Interviewer: What is the target, and where does the binder sit?

Designer: It is a bacterial protein annotated as lumazine-binding. The site spans a short helix, several strands and the neighbouring loops, and the binder is a helical miniprotein of 87 residues. All structures and binding outcomes here are computed, not measured.

Interviewer: The target sequence is: MTNTTYVQEYHAIVEVLSKYNEGGKKADSTIMRPAFSSQATIFGVDVDNKLTGGPIQGLFDVIDNVFHPSPEAKAAIARIDIVGTAASARIDTDDISGFRFTDFFNLLKVEGKWTVVSKIYHTHPSA

The starting binder, our first template, is: NADRREQAKLAPADQRLTDDILRESREAARRLEQGLSPGNARRIGRILDRVKRLIAEFARRTGNEQLTNAMTLAHDIIAAFFVYRMQ

The predicted pose of the binder on its target:
Amino acid sequence: MTNTTYVQEYHAIVEVLSKYNEGGKKADSTIMRPAFSSQATIFGVDVDNKLTGGPIQGLFDVIDNVFHPSPEAKAAIARIDIVGTAASARIDTDDISGFRFTDFFNLLKVEGKWTVVSKIYHTHPSA
Amino acid sequence: NADRREQAKLAPADQRLTDDILRESREAARRLEQGLSPGNARRIGRILDRVKRLIAEFARRTGNEQLTNAMTLAHDIIAAFFVYRMQ
């Protein structure tokens, strides 16, 4: 059995989240798909304060059909919390296809691999 | 792109409906990025209303929850930015 350190787990999670950031920046869901469980979900609150979202495929479809490559997009991983095989993270993103988001991610280490199982998001007003 | 591959399993009329939904959604997002003159704001609003109606029609015709949810999420993200830009 190989033990892993917190630093090793942290860097593994950063690598997974970087696929999300790069996929969004390049508007290419094939780049970000490996970061997500096929069972993952995405949810947010719409303009009528109602729940919107569902299976993660919806994110991939938005990335592929609505986003465009945004070389000036900036993302910050503001927080990563790790406990055993569970983790949570926050990413703030500016200037991605004209949007600004805050994303919260829940991750699980499944068969030795960190994978996102849940994403919730908030859309920000423009500056 | 995933929506077009999913569409390949649909009847031709339903494929055209999803193509229309995605094209209109991209147009609304593009216009939103260009800024909000009163005329452009009215166009974006009309596009988003039409997209919502087309998604409802697709859902009724097909019962395809996966594609309906995906197209709805895209609409709702664009609509949220539109409402915020109008405020």
């Amino acid at each position: 059995m190989t033990n892993t350190t917190y630093v090793q787990e942290y860097h593994a999670i950063v690598e997974v989240l970087s696929k999300y950031n790069e996929g969004g920046k390049k508007a290419d869901s094939t780049i970000m798909r490996p970061a997500f469980s096929s069972q993952a979900t995405i949810f947010g609150v719409d303009v009528d304060n109602k729940l919107t979202g569902g299976p993660i495929q919806g994110l991939f479809d938005v990335i592929d059909n609505v986003f465009h490559p945004s070389p000036e997009a900036k993302a910050a991983i503001a927080r990563i919390d790790i406990v055993g095989t569970a983790a949570s993270a926050r990413i703030d993103t500016d200037d991605i296809s004209g949007f600004r988001f805050t994303d919260f991610f829940n991750l699980l280490k499944v068969e030795g691999k960190w994978t996102v199982v849940s994403k919730i998001y908030h859309t920000h007003p423009s500056a | 792109n995933a929506d077009r591959r999913e569409q390949a399993k649909l009847a031709p009329a339903d494929q055209r409906l999803t193509d229309d939904i995605l094209r209109e959604s991209r147009e609304a997002a593009r216009r939103l990025e260009q800024g909000l003159s009163p005329g452009n704001a009215r166009r974006i609003g009309r596009i988003l209303d039409r997209v919502k109606r087309l998604i409802a029609e697709f859902a009724r015709r097909t019962g395809n929850e996966q594609l309906t949810n995906a197209m709805t999420l895209a609409h709702d993200i664009i609509a949220a930015f539109f409402v915020y830009r109008m405020q």

Each variant is compared with the template, the best design so far. What does A79I do?

Designer: Ala79, in binder helix 4, grazes target Val47. Predicted affinity falls with isoleucine, so alanine stays. The variant has no reliable modelled pose, so contacts cannot explain the result, though a side chain branched near the backbone may suit this helix poorly.

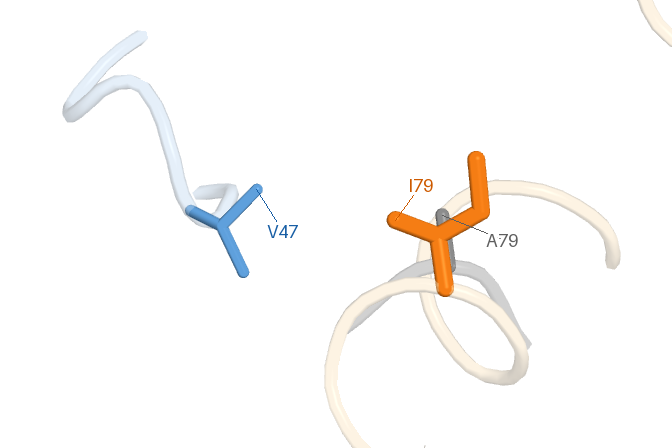
A79I beside target Val47, with the old side chain gray, the new one orange and target residues blue. In every panel, a dashed line is a polar contact in that particular model; the discussion ignores those that don't recur across predictions.

Interviewer: And R26K, in helix 2?

Designer: Arg26 lies against target Asn65 and hydrogen-bonds to it. Predicted affinity is about level, and the template stands. Lysine keeps the contact without the bond, while binder Ile77 gains target Phe99, so that bond seems dispensable.

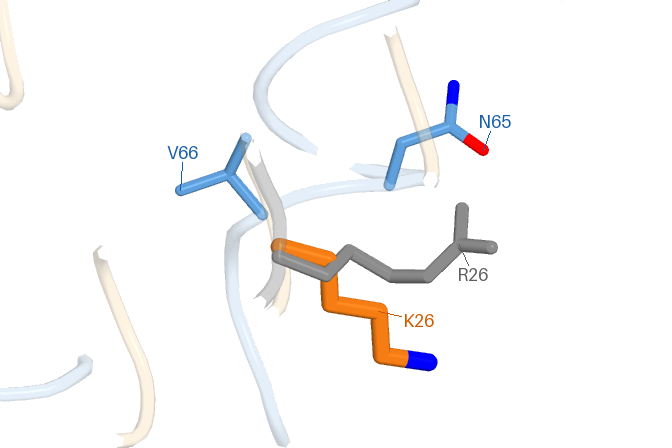
R26K with target Asn65 and Val66.

Interviewer: What about A29I, one turn along?

Designer: Ala29 only just reaches target Val66. Predicted affinity is much higher, and this variant becomes the template. Ile29 nestles against target Val66, Phe67 and Phe99, probably filling a hydrophobic hollow that alanine leaves empty. Among nearby shifts, binder Ala74 now meets target Val62 and Val66.

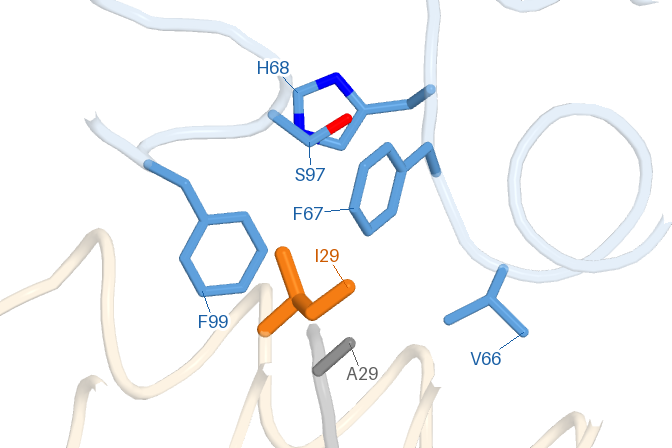
A29I among target Val66, Phe67, His68, Ser97 and Phe99.

Interviewer: How does D3G fare?

Designer: Asp3, in helix 1, brushes target Asn65. The change is predicted to be harmless, but is not kept. Glycine makes no lasting contact, and there is apparently little to lose here.

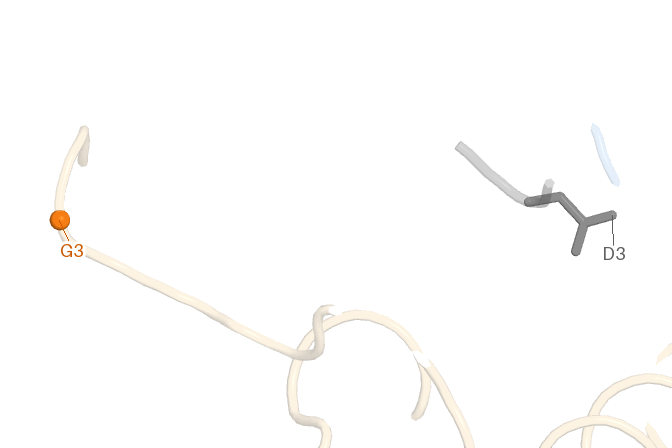
D3G, with the old binder laid onto the new pose and no target residue near enough to draw.

Interviewer: What happens with A79R?

Designer: Ala79 has only its glancing contact with target Val47. Predicted affinity holds steady, and alanine remains. Arginine rests against that valine, so size alone is unlikely to explain the isoleucine result. A flexible chain that favors a helix may be easier to accommodate.

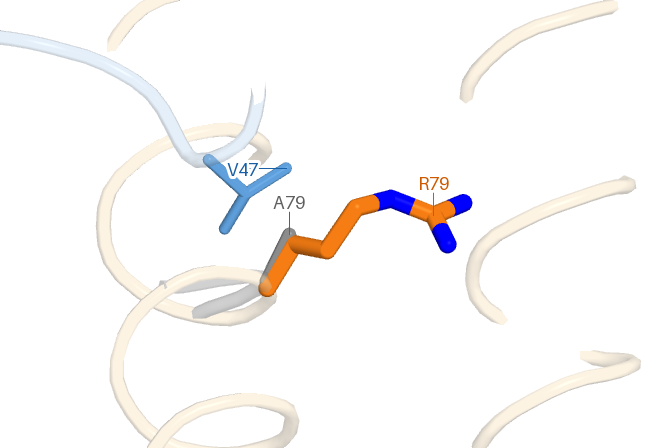
A79R beside target Val47.

Interviewer: And R26Y?

Designer: In this template, Arg26 hydrogen-bonds to the backbone of target Asn65 and leans on target Val66. Tyrosine is expected to hurt badly, so arginine stays. The ring hardly reaches that valine, binder Ile29 loses target Phe67, and binder Glu33 loses its contact and backbone hydrogen bond with target Gly98. Since lysine is tolerated without arginine's bond, the likelier problem is a rigid ring disturbing how helix 2 sits.

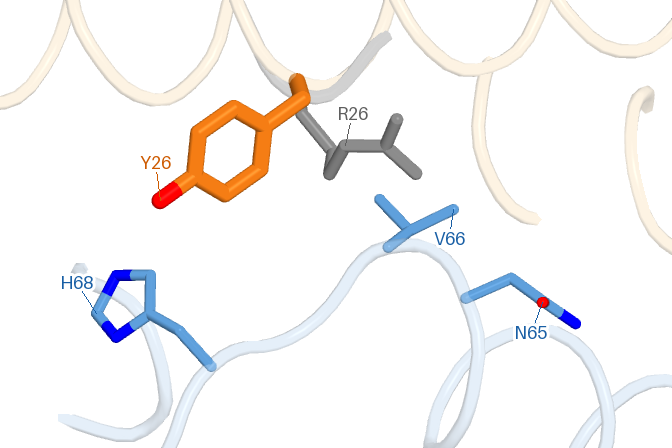
R26Y with target Asn65, Val66 and His68.

Interviewer: What does R85S do, near the end of helix 4?

Designer: Arg85 touches target Ser126 and hydrogen-bonds to it. Predicted affinity rises, and Ser85 joins Ile29 in the template. Serine bonds to both the side chain and the backbone of target Ser126, while binder Tyr84 gains target His122. A short hydroxyl side chain plausibly fits this loop more closely than a long arginine.

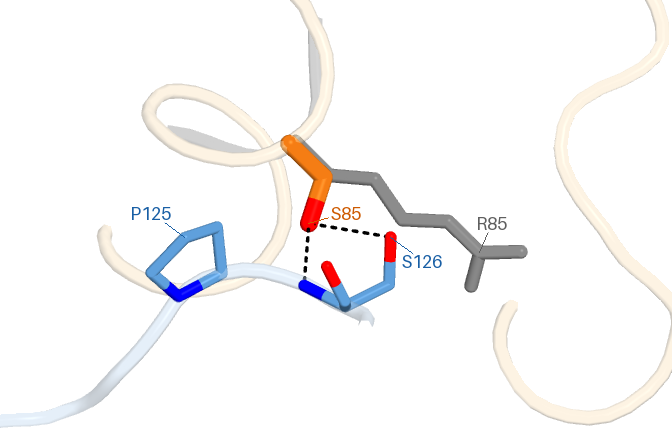
R85S beside target Pro125 and Ser126.

Interviewer: How about A80D, in the same helix?

Designer: Ala80 sits against target Thr123. Predicted affinity is much the same, so the template stands. Aspartate meets target Asp46 and hydrogen-bonds to the backbone of target Val47, but binder Gln66 loses its bond to target Asp61. The gains and losses may cancel.

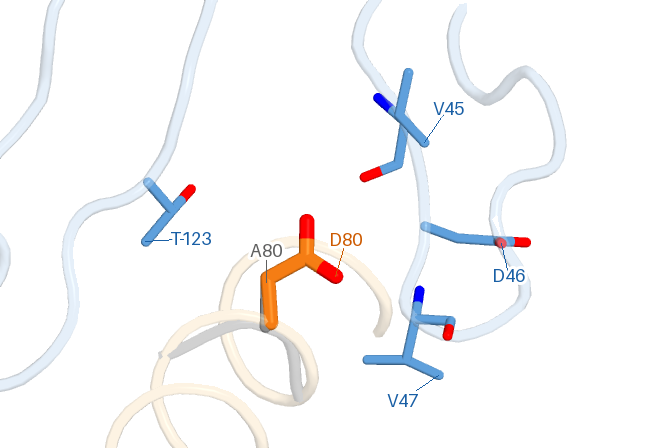
A80D among target Val45, Asp46, Val47 and Thr123.

Interviewer: And Y84W, a turn further on?

Designer: Tyr84 lies against target His122 and Pro125. Tryptophan is expected neither to help nor to hurt, and is not adopted. It keeps only the histidine contact, and binder Ala80 loses target Thr123. The larger ring seems to find no extra surface to cover.

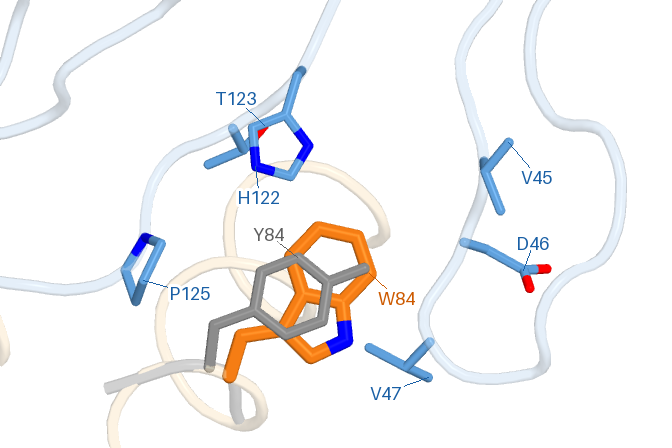
Y84W with nearby target residues including His122, Thr123 and Pro125.

Interviewer: What about D3S?

Designer: Asp3 has no persistent target contact in the current template. Predicted affinity hardly moves, and aspartate stays. Serine reaches target Asp61 and hydrogen-bonds to target Asn65, but a bond at the rim may be worth little more than one to water.

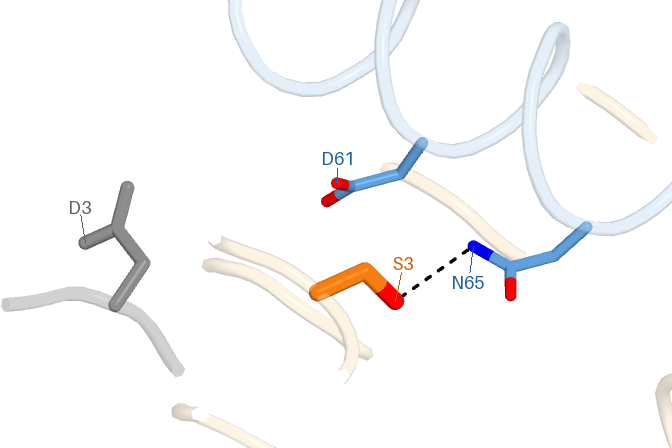
D3S near target Asp61 and Asn65, with the old binder laid onto the new pose.

Interviewer: How does F81A fare?

Designer: Phe81, in helix 4, contacts target Phe99, Pro125 and Ser126. The change is predicted to be harmless, though the template keeps phenylalanine. Alanine retains only target Phe99, binder Ser85 loses its side-chain bond to target Ser126, and binder Glu33 comes near the like-charged target Asp95. The contacts do not explain why this costs so little.

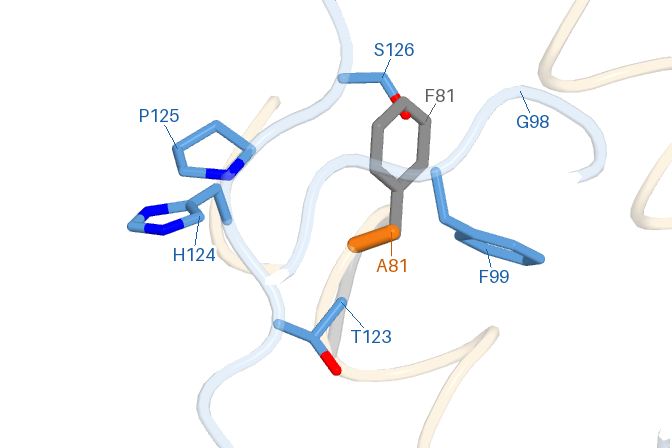
F81A with nearby target residues including Phe99, Pro125 and Ser126.

Interviewer: And L22R, in helix 2?

Designer: Leu22 rests on target Asn65. Predicted affinity is essentially unchanged, and leucine remains. Arginine covers the same residue, and binder Ser25 gains target Val66, while binder Gln66 and Ile77 lose their links to target Asp61 and Phe67 respectively. This polar edge seems to accept either side chain.

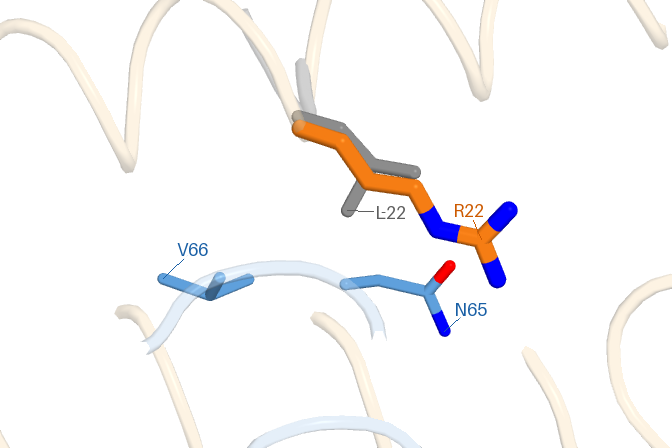
L22R beside target Asn65 and Val66.

Interviewer: What does I77M do?

Designer: Ile77, in helix 4, sits among the target's aromatic Phe67, Phe99, Phe101 and Tyr121. Predicted affinity stays level, so isoleucine is retained. Methionine touches just the last two of those rings. Keeping a sizeable hydrophobic group in this pocket may be enough.

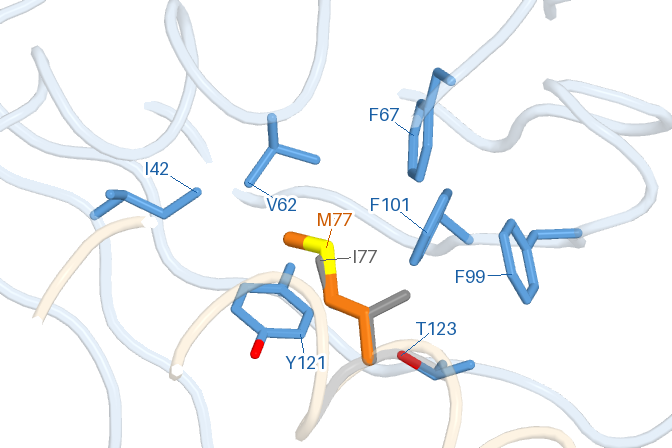
I77M among target residues including Phe67, Phe99, Phe101 and Tyr121.

Interviewer: How about A70G, earlier in that helix?

Designer: Ala70 lies against target Asp61. The predicted effect is neutral, and alanine stays. Glycine only skims target Gly58, Asp61 and Val62, suggesting that the methyl group contributes little.

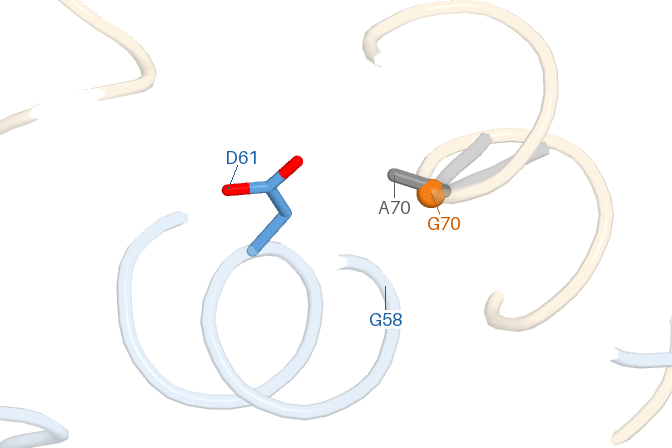
A70G beside target Gly58 and Asp61.

Interviewer: And K52N?

Designer: Binder Lys52, in helix 3, makes faint contact with target Asp48. Predicted affinity is similar, and the template stands. Asparagine has no regular partner on the target, so the opposite charges probably add little at that distance.

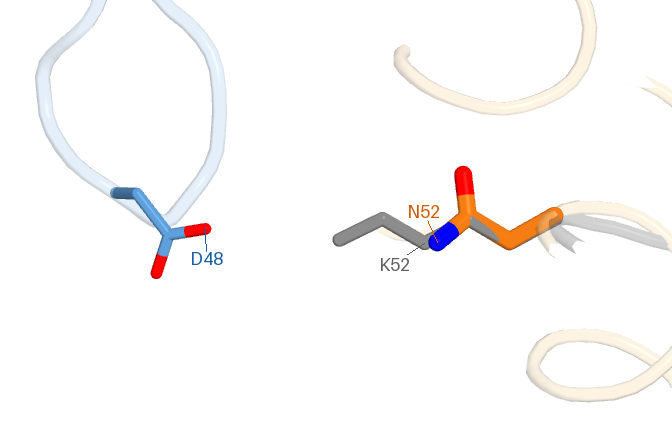
K52N near target Asp48.

Interviewer: What happens with D3N?

Designer: Asp3 again starts without a stable contact. Asparagine makes no clear difference to predicted affinity and is not kept. It touches target Asp61 and Asn65, hydrogen-bonding to the latter. With glycine and serine also neutral, this position looks peripheral.

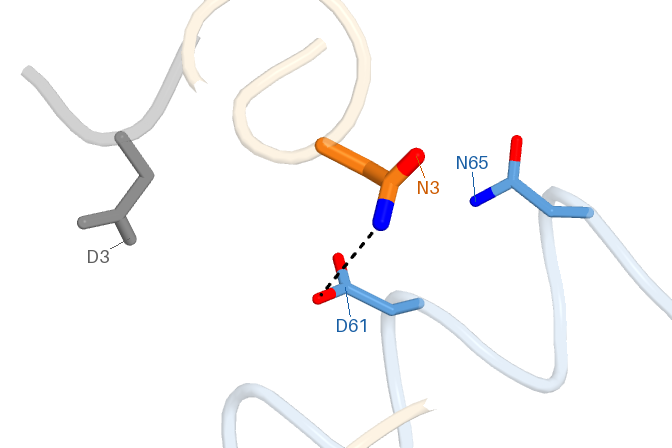
D3N near target Asp61 and Asn65, with the old binder laid onto the new pose.

Interviewer: What about F81M?

Designer: Phe81 spans target Phe99, Pro125 and Ser126. Methionine is predicted to be harmless, and the template is unchanged. It contacts target Gly98, Phe99 and Ser126, while binder Ile77 loses target Phe67. Together with the alanine result, this suggests that an aromatic ring is optional here.

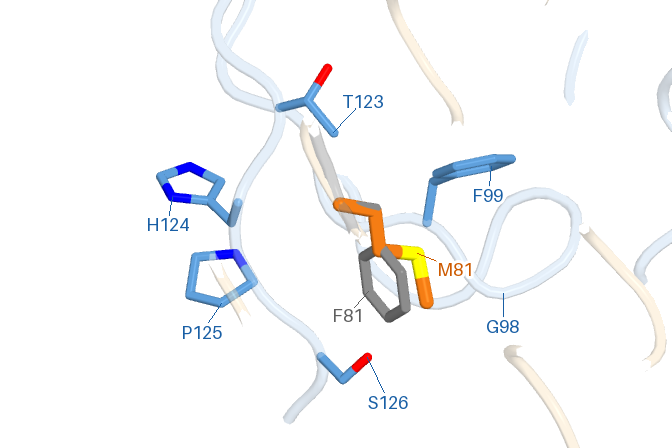
F81M with nearby target residues including Gly98, Phe99 and Ser126.

Interviewer: How does L32D fare?

Designer: Leu32, in helix 2, has no consistent contact with the target. Predicted affinity falls sharply, so leucine stays. Aspartate grazes target Gly98 and Ser126. Binder Ile29 loses target Phe67, and hydrogen bonds disappear from binder Gln66 to target Asp61 and from binder Ser85 to the backbone of target Ser126. A new salt bridge between binder Lys52 and target Asp48 does not compensate. Leucine may support the binder's own helix packing, which a charge beside the hydrophobic patch could upset.

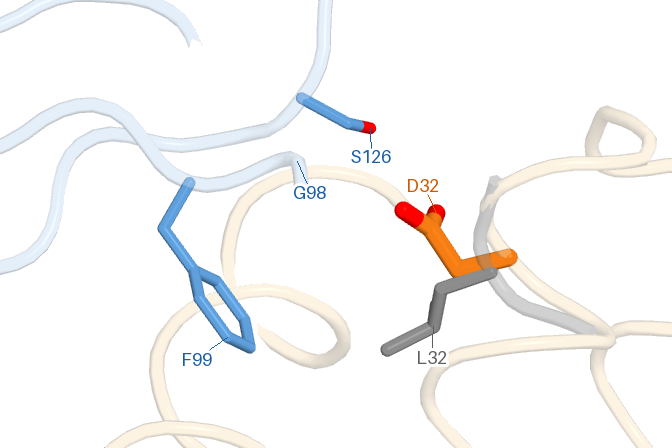
L32D near target Gly98, Phe99 and Ser126.

Interviewer: And D76E?

Designer: Asp76, in helix 4, touches target Asp46 despite their like charges, and both contacts and hydrogen-bonds to target Thr52. Predicted affinity is about the same, and aspartate remains. Glutamate keeps both contacts and the like-charge pairing but loses the bond, which therefore seems to matter little.

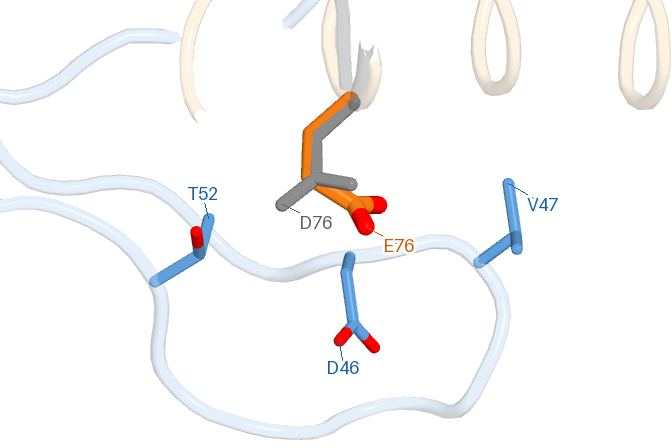
D76E with target Asp46, Val47 and Thr52.

Interviewer: Which variant ranks highest overall?

Designer: A29I/R85S, with a confidently modelled interface and far higher predicted affinity than the start. Its sequence is: NADRREQAKLAPADQRLTDDILRESREAIRRLEQGLSPGNARRIGRILDRVKRLIAEFARRTGNEQLTNAMTLAHDIIAAFFVYSMQ

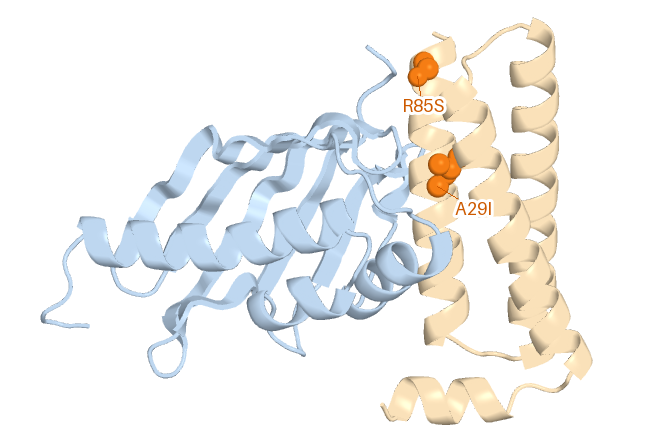
The whole final complex, with the target pale blue, the binder pale orange and the A29I/R85S side chains as orange spheres.

Interviewer: So what does this target want from a binder?

Designer: The predictions favor a hydrophobic centre supplied by helices 2 and 4. The clearest preference is for isoleucine over alanine at binder position 29, against target Val66, Phe67 and Phe99. Binder Leu73, Ala74 and Ile77 extend that surface over target Val62, Phe101 and Tyr121. Of those three, only position 77 is varied, and it also accepts methionine.

At the edges, they favor a small hydrogen-bonding serine at binder position 85, facing target Ser126, and a long, flexible arginine or lysine at position 26, beside target Asn65. Binder positions 3, 22, 52, 70, 76, 80, 81 and 84 tolerate the single changes described, and added contacts there bring no clear predicted gain.

They disfavor tyrosine at binder position 26 and aspartate at 32 most strongly, and isoleucine at 79 as well. Binder Leu32 and Ala79 have little or no contact with the target, so a sparse contact is no assurance that a position is free to change.